# Minibinder variants against a Herpetosiphonaceae recombinase/integrase

The target was a tyrosine-type recombinase/integrase from a Herpetosiphonaceae bacterium.

Target sequence: MRQRGWWREKEPFVPQISTSIPRSMPRLGFSQAHAAAIVANLTGEVQLAARLALSSGLRVNELARLRIEVDFENKTIKIVGSNAKGGRQRIVTRLLDPTVLDDVPRDRNYVFTNPGNFARVAQRQVAAARDAAGISAGTGLGMHAFRATYAEQFLRRAITTDGLTEAAARRALTLQLGHFSVDVTYRYCPKIT

Starting binder sequence: MTIEEAFEYFKDNFKMGVIDLEDVEFMIENLESDIKKKGLGEEHKISLQFLKAFAEWVKRQLQ

All structures and binding outcomes were computed predictions, not measurements.

1. The first variant was Lys15→Leu + Met16→Leu + Arg60→Lys. In binder helix 1, Lys15 lay against target Trp7 and Met16 against target Asp183 and Val184, while Arg60 in helix 3 touched target Phe13. In our computational screen, the combination was predicted to weaken binding relative to the starting design, which remained the parent sequence. No reliable bound arrangement emerged, and the edits' effects could not be separated.

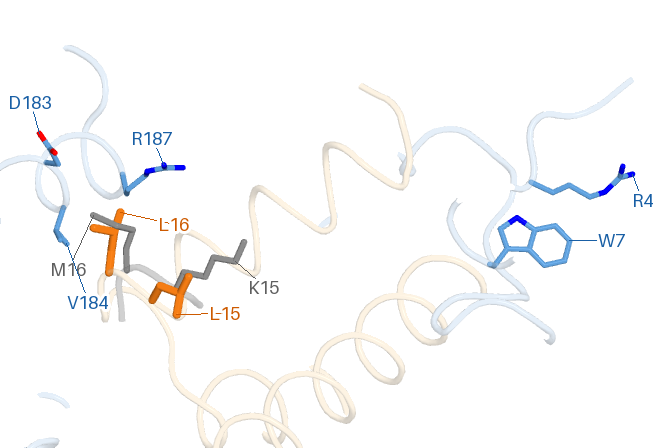
Met16→Leu and Lys15→Leu near target Trp7, Asp183 and Val184, with old side chains gray, new ones orange and target residues blue. The close-ups each come from a single predicted structure, whose polar contacts are dashed; the text follows the consensus of the predictions, so the two can differ.

2. Asp34→Glu lengthened a helix 2 side chain that formed a salt bridge with target Arg130, touched target Ala137 and sat near the like-charged target Asp131. The edit was predicted to reduce affinity. The binder could not be placed with confidence; possibly the longer acid fitted less well between the target's positive and negative charges.

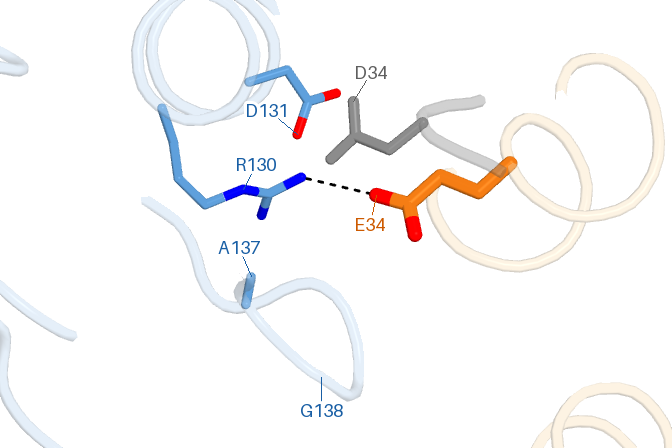
Asp34→Glu beside target Arg130, Asp131 and Ala137.

3. Lys15→Leu + Ala53→Phe replaced the lysine on target Trp7 and a helix 3 alanine that grazed target Phe13 and Pro15. The variant was expected to bind less strongly than the parent sequence. Its position on the target was uncertain, and either losing the lysine or crowding by the new ring could have been responsible.

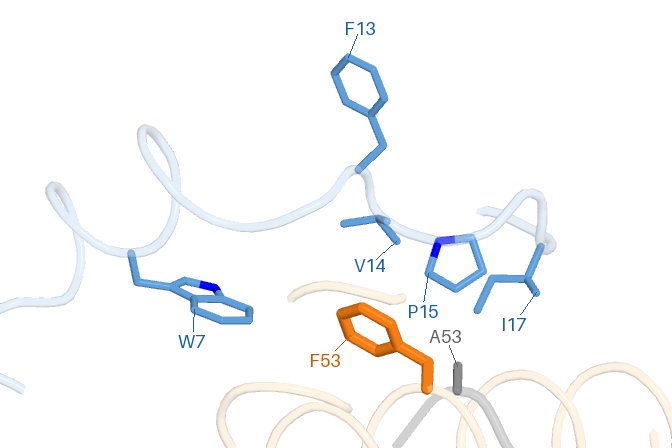
Ala53→Phe with target Phe13, Pro15 and Ile17.

4. Phe50→Lys put a charge in helix 3 where the ring had rested on target Ile17. Computationally, this binder bound unfavorably compared with the parent sequence. It had no dependable pose, perhaps because an ammonium group is costly to bury against a nonpolar side chain.

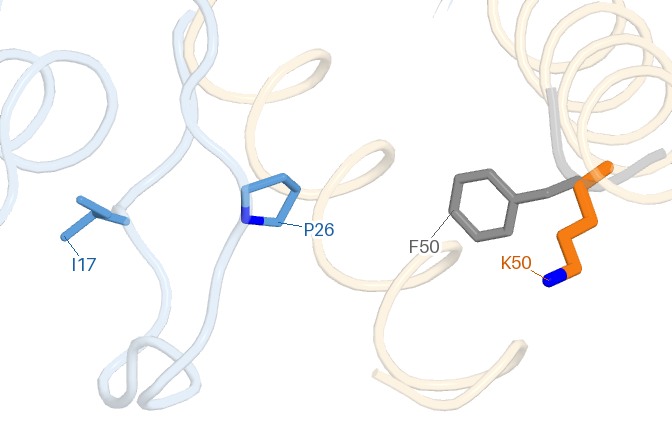
Phe50→Lys near target Ile17 and Pro26.

5. Trp57→Val shrank a helix 3 residue that lay against target Phe13. In the screen, the edit was predicted to weaken binding. The modelled complex was unreliable, but valine was probably too short to replace the broad aromatic surface of tryptophan.

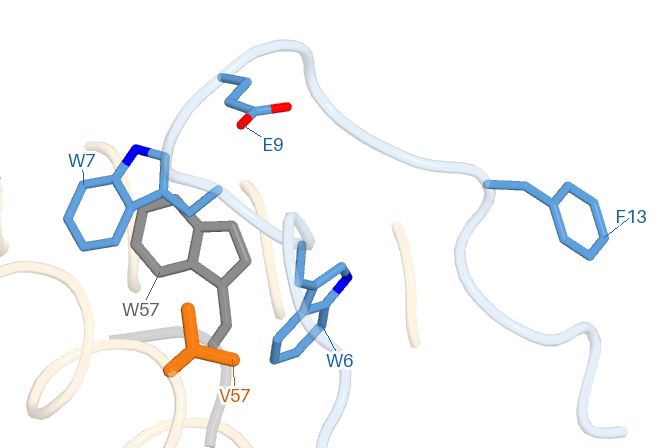
Trp57→Val alongside target Trp7, Glu9 and Phe13.

6. Glu43→Gln + Leu62→Ile altered two helix 3 residues, neither in consistent contact with the target. The pair was computed to be an affinity-reducing change. No clear binding mode was found, and the parent's contacts did not explain the loss.

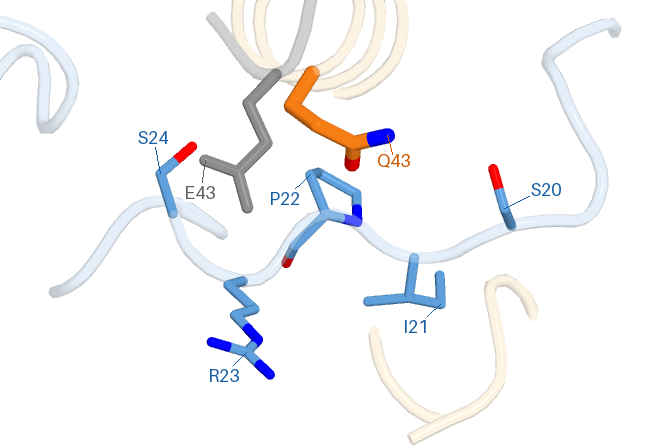
Glu43→Gln near target Ile21, Pro22 and Arg23.

7. Phe14→Leu + Met16→Leu + Phe26→Met spanned binder helices 1 and 2. Phe14 had touched target Trp7, Met16 target Asp183 and Val184, and Phe26 target Arg120 and Gln123. The variant was predicted to bind more strongly and became the parent sequence. Leu14 reached target Trp6 as well as Trp7, Leu16 kept target Val184, and Met26 kept target Gln123. Elsewhere, binder Ile3 gained target Phe13, binder Phe10 gained target Met25, and binder Val18 replaced Tyr9 and Phe10 against target Leu28. Trading rigid rings for aliphatic side chains may have let the binder settle more closely, though no single edit could be credited.

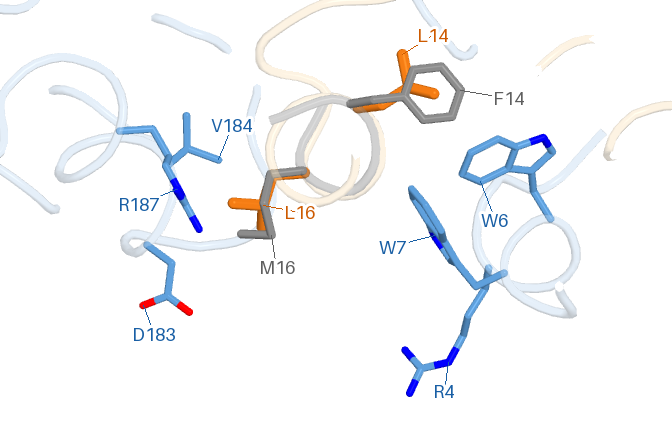
Met16→Leu and Phe14→Leu with target Trp6, Trp7, Asp183 and Val184.

8. Phe50→Thr replaced a helix 3 ring that now sat among target Phe13, Ile17, Ile21 and Met25. Computationally, the variant bound far less favorably than the parent sequence. It could not be docked convincingly. A small polar residue probably left this hydrophobic patch unfilled, consistent with the earlier lysine result.

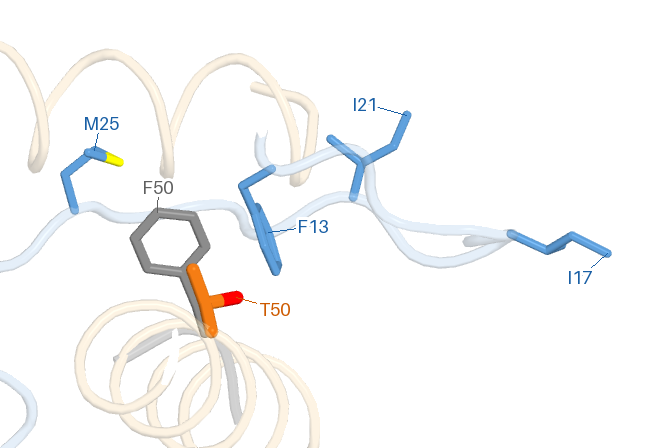
Phe50→Thr among target Phe13, Ile17, Ile21 and Met25.

9. Phe50→Tyr + Phe54→Tyr + Gln61→Asp made binder helix 3 more polar. Phe50 occupied the same patch, Phe54 brushed target Phe13, and Gln61 hydrogen-bonded with target Lys10. The screen predicted much weaker binding and gave no trustworthy pose. Burying a hydroxyl at position 50 was one plausible cost, but the other edits may have contributed.

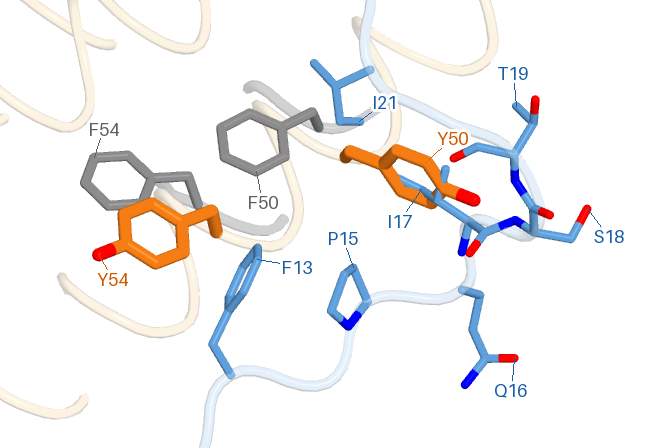
Phe50→Tyr and Phe54→Tyr, overlaid on the parent's pose, with target Phe13, Ile17 and Ile21.

10. Leu14→Glu + Phe50→Tyr changed the helix 1 leucine on target Trp6 and Trp7 together with the ring in the hydrophobic patch. The pair was predicted to reduce affinity sharply. The bound geometry was unresolved. Each edit brought polar atoms to a largely nonpolar contact, so either could have carried a penalty for shedding water.

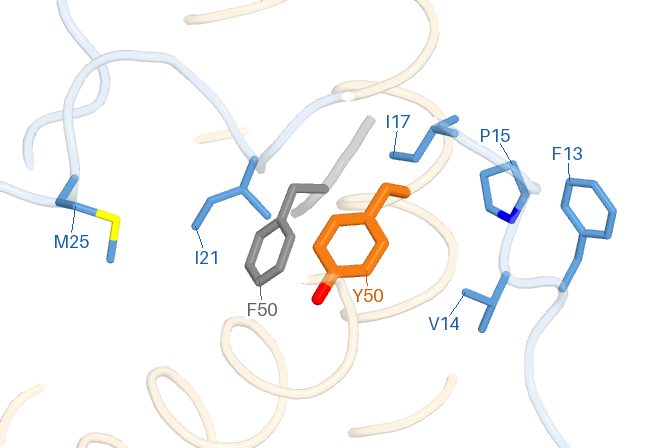
Phe50→Tyr beside target Phe13, Ile17, Ile21 and Met25.

11. Ile46→Leu + Leu51→Val reshaped two aliphatic residues in binder helix 3. Ile46 had touched target Thr19 and Pro22, and Leu51 target Met25. The variant was expected to bind far less strongly than the parent sequence, and its placement was uncertain. Both positions stayed hydrophobic, which suggested that length or branching mattered at one or both.

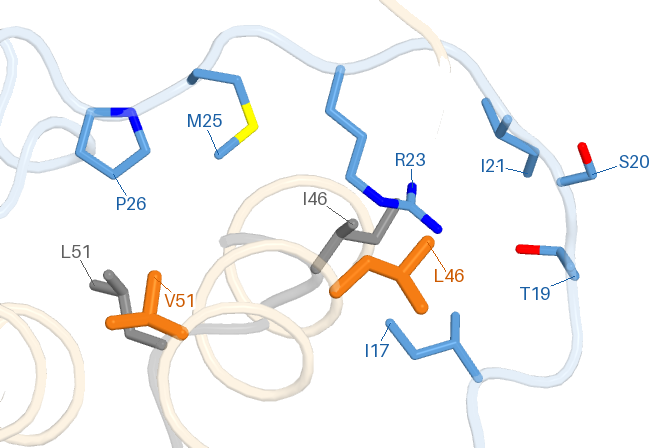
Ile46→Leu and Leu51→Val near target Thr19, Ile21 and Met25.

12. Asn30→His + Arg60→Tyr introduced rings into binder helices 2 and 3. Asn30 had hydrogen-bonded to the backbone of target Gly140, and Arg60 now formed a salt bridge with target Glu11. Computed binding was much less favorable than for the parent sequence, with no well-defined complex. Tyrosine could not keep the salt bridge, and histidine may have missed the backbone bond, but neither was tested alone.

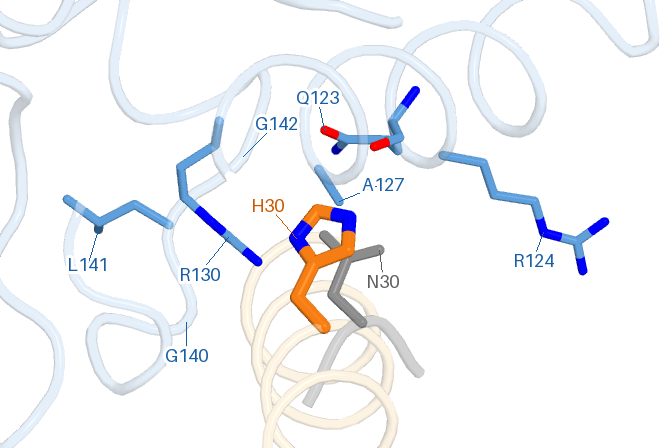
Asn30→His with target Gln123, Ala127 and Gly140.

13. Ala53→Val enlarged the helix 3 alanine resting on target Phe13. In the screen, this edit was predicted to weaken binding greatly. No reliable pose remained. The site may have had room for little more than a methyl group, and valine's lower helix propensity could have added to the cost.

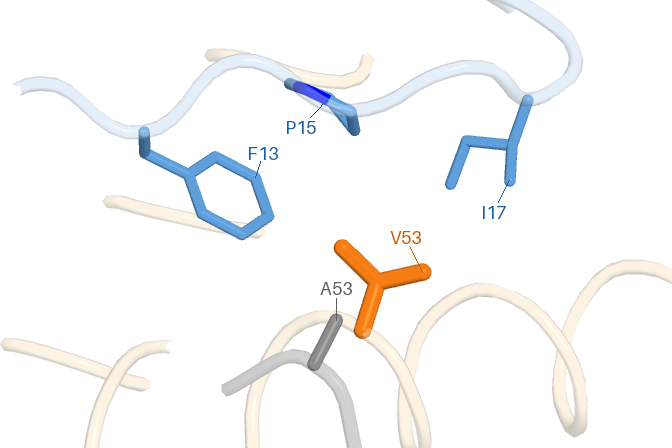
Ala53→Val beside target Phe13, Pro15 and Ile17.

14. Lys15→Val shortened the helix 1 side chain lying on target Trp7. The change was computed to lower affinity substantially, and the binder's location was left in doubt. Lysine can lay its long chain and positive charge along an indole ring. Loss of that arrangement would fit both this result and the earlier variants carrying leucine here.

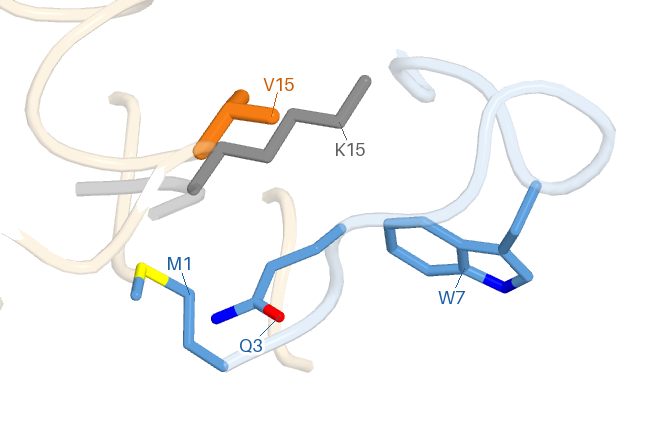
Lys15→Val near target Met1, Gln3 and Trp7.

15. Tyr9→Val removed a helix 1 ring that touched target Pro26. The variant was predicted to bind more strongly than the parent sequence and replaced it. Val9 still touched target Pro26, so the contacts did not explain the gain. A compact nonpolar side chain may simply have been easier to accommodate.

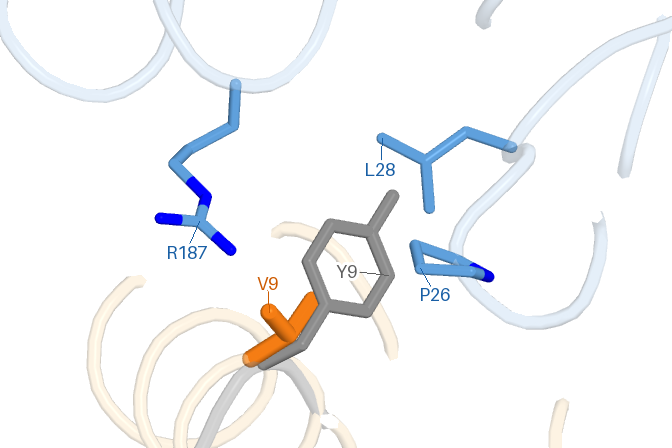
Tyr9→Val with target Pro26, Leu28 and Arg187.

16. Leu16→Met + Lys38→His restored the original helix 1 methionine and changed a helix 2 lysine. Leu16 had contacted target Val184 and Arg187, and Lys38 had formed a salt bridge with target Asp131. Computationally, this binder bound more favorably, and it became the parent sequence. Met16 kept those partners and added target Asp183, while His38 hydrogen-bonded to target Asp131 and lay against it and Ala137. Binder Met26 gained target Val60, binder Leu31 gained target Gly138, and binder Ile3 traded target Phe13, Pro15 and Ile21 for Thr19. Histidine's combination of packing and hydrogen bonding may have helped, although neither edit was isolated.

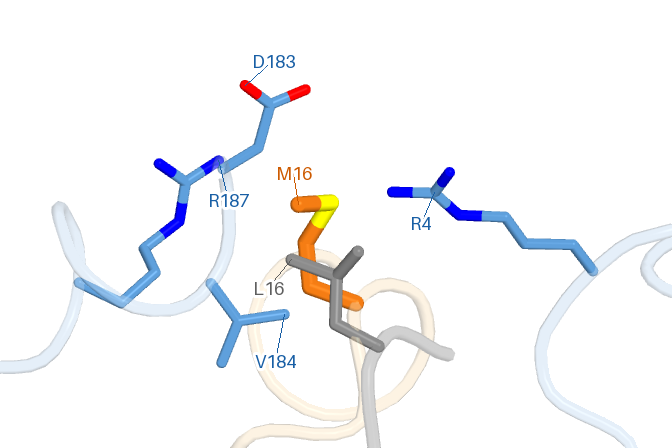
Leu16→Met beside target Asp183, Val184 and Arg187.

17. Phe10→Asn + Val18→Met + Ala53→Lys affected binder helix 1, the following loop and helix 3. Phe10 had covered target Met25 and Pro26; Val18 touched target Leu28, Val184, Arg187 and Tyr188; and Ala53 met target Phe13. The screen predicted far weaker binding than for the parent sequence. The binder shifted: Asn10 had no lasting contact, Met18 kept valine's partners, and Lys53 lay against target Trp6. Binder Met1 also lost target Arg23 and Pro26. Losing the ring at position 10 and adding bulk and charge at 53 were the likelier causes.

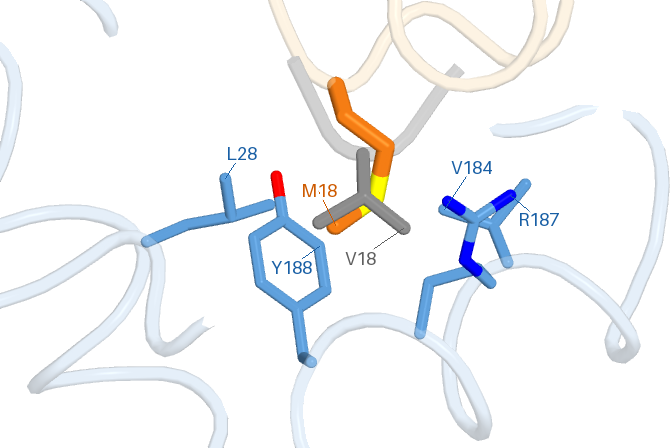
Val18→Met among target Leu28, Val184, Arg187 and Tyr188.

18. Met16→Gln put a polar side chain of similar length where the helix 1 methionine touched target Asp183, Val184 and Arg187. The edit was predicted to be roughly affinity-neutral, and the parent sequence was kept. Gln16 only skimmed target His179 and Val184. The backbone of binder Gly17 gained a hydrogen bond to target Arg59, while binder His38 lost its packing against target Asp131. These changes may have cancelled, or packing at position 16 may have contributed little.

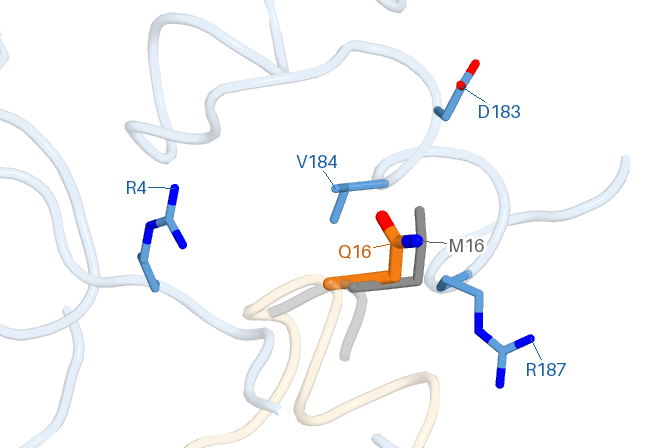
Met16→Gln near target Asp183, Val184 and Arg187.

The best design overall was variant 16, which differed from the start by Tyr9→Val + Phe14→Leu + Phe26→Met + Lys38→His. It was predicted to bind far better than the starting design, with a confidently modelled interface.

Final binder sequence: MTIEEAFEVFKDNLKMGVIDLEDVEMMIENLESDIKKHGLGEEHKISLQFLKAFAEWVKRQLQ

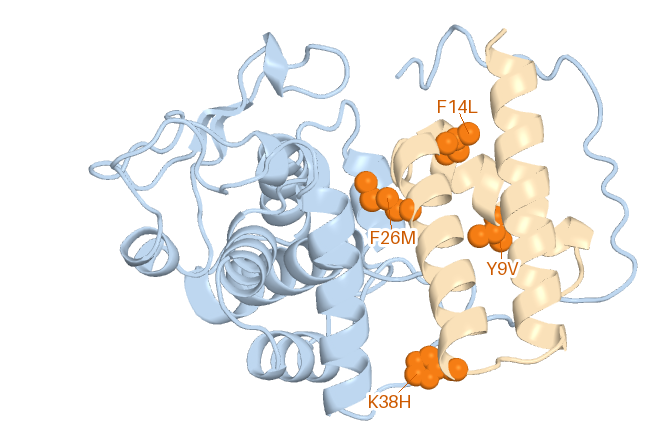
The final complex, with the target pale blue, the binder pale orange and side chains that differ from the start as orange spheres.

The predictions favored closely fitted nonpolar contacts along the target's N-terminal stretch. Single edits supported phenylalanine at binder position 50, against target Phe13 and Ile21, and a small alanine at 53 and a large tryptophan at 57, both on target Phe13. They also favored valine over tyrosine at 9, on target Pro26, and the long lysine at 15, on target Trp7. Farther along the target, at Arg130, aspartate was preferred to glutamate at binder position 34.

Support for other binder residues came only from combined edits. These pointed to hydrophobic Phe10, Leu14, Met26, Ile46 and Leu51, and to polar partners for specific target groups: Asn30 for the Gly140 backbone, His38 for Asp131 and Arg60 for Glu11. Binder position 16 appeared tolerant, accepting glutamine in place of methionine. The predictions argued most consistently against polar or charged residues at binder position 50, added bulk at 53 and branched aliphatic residues at 15.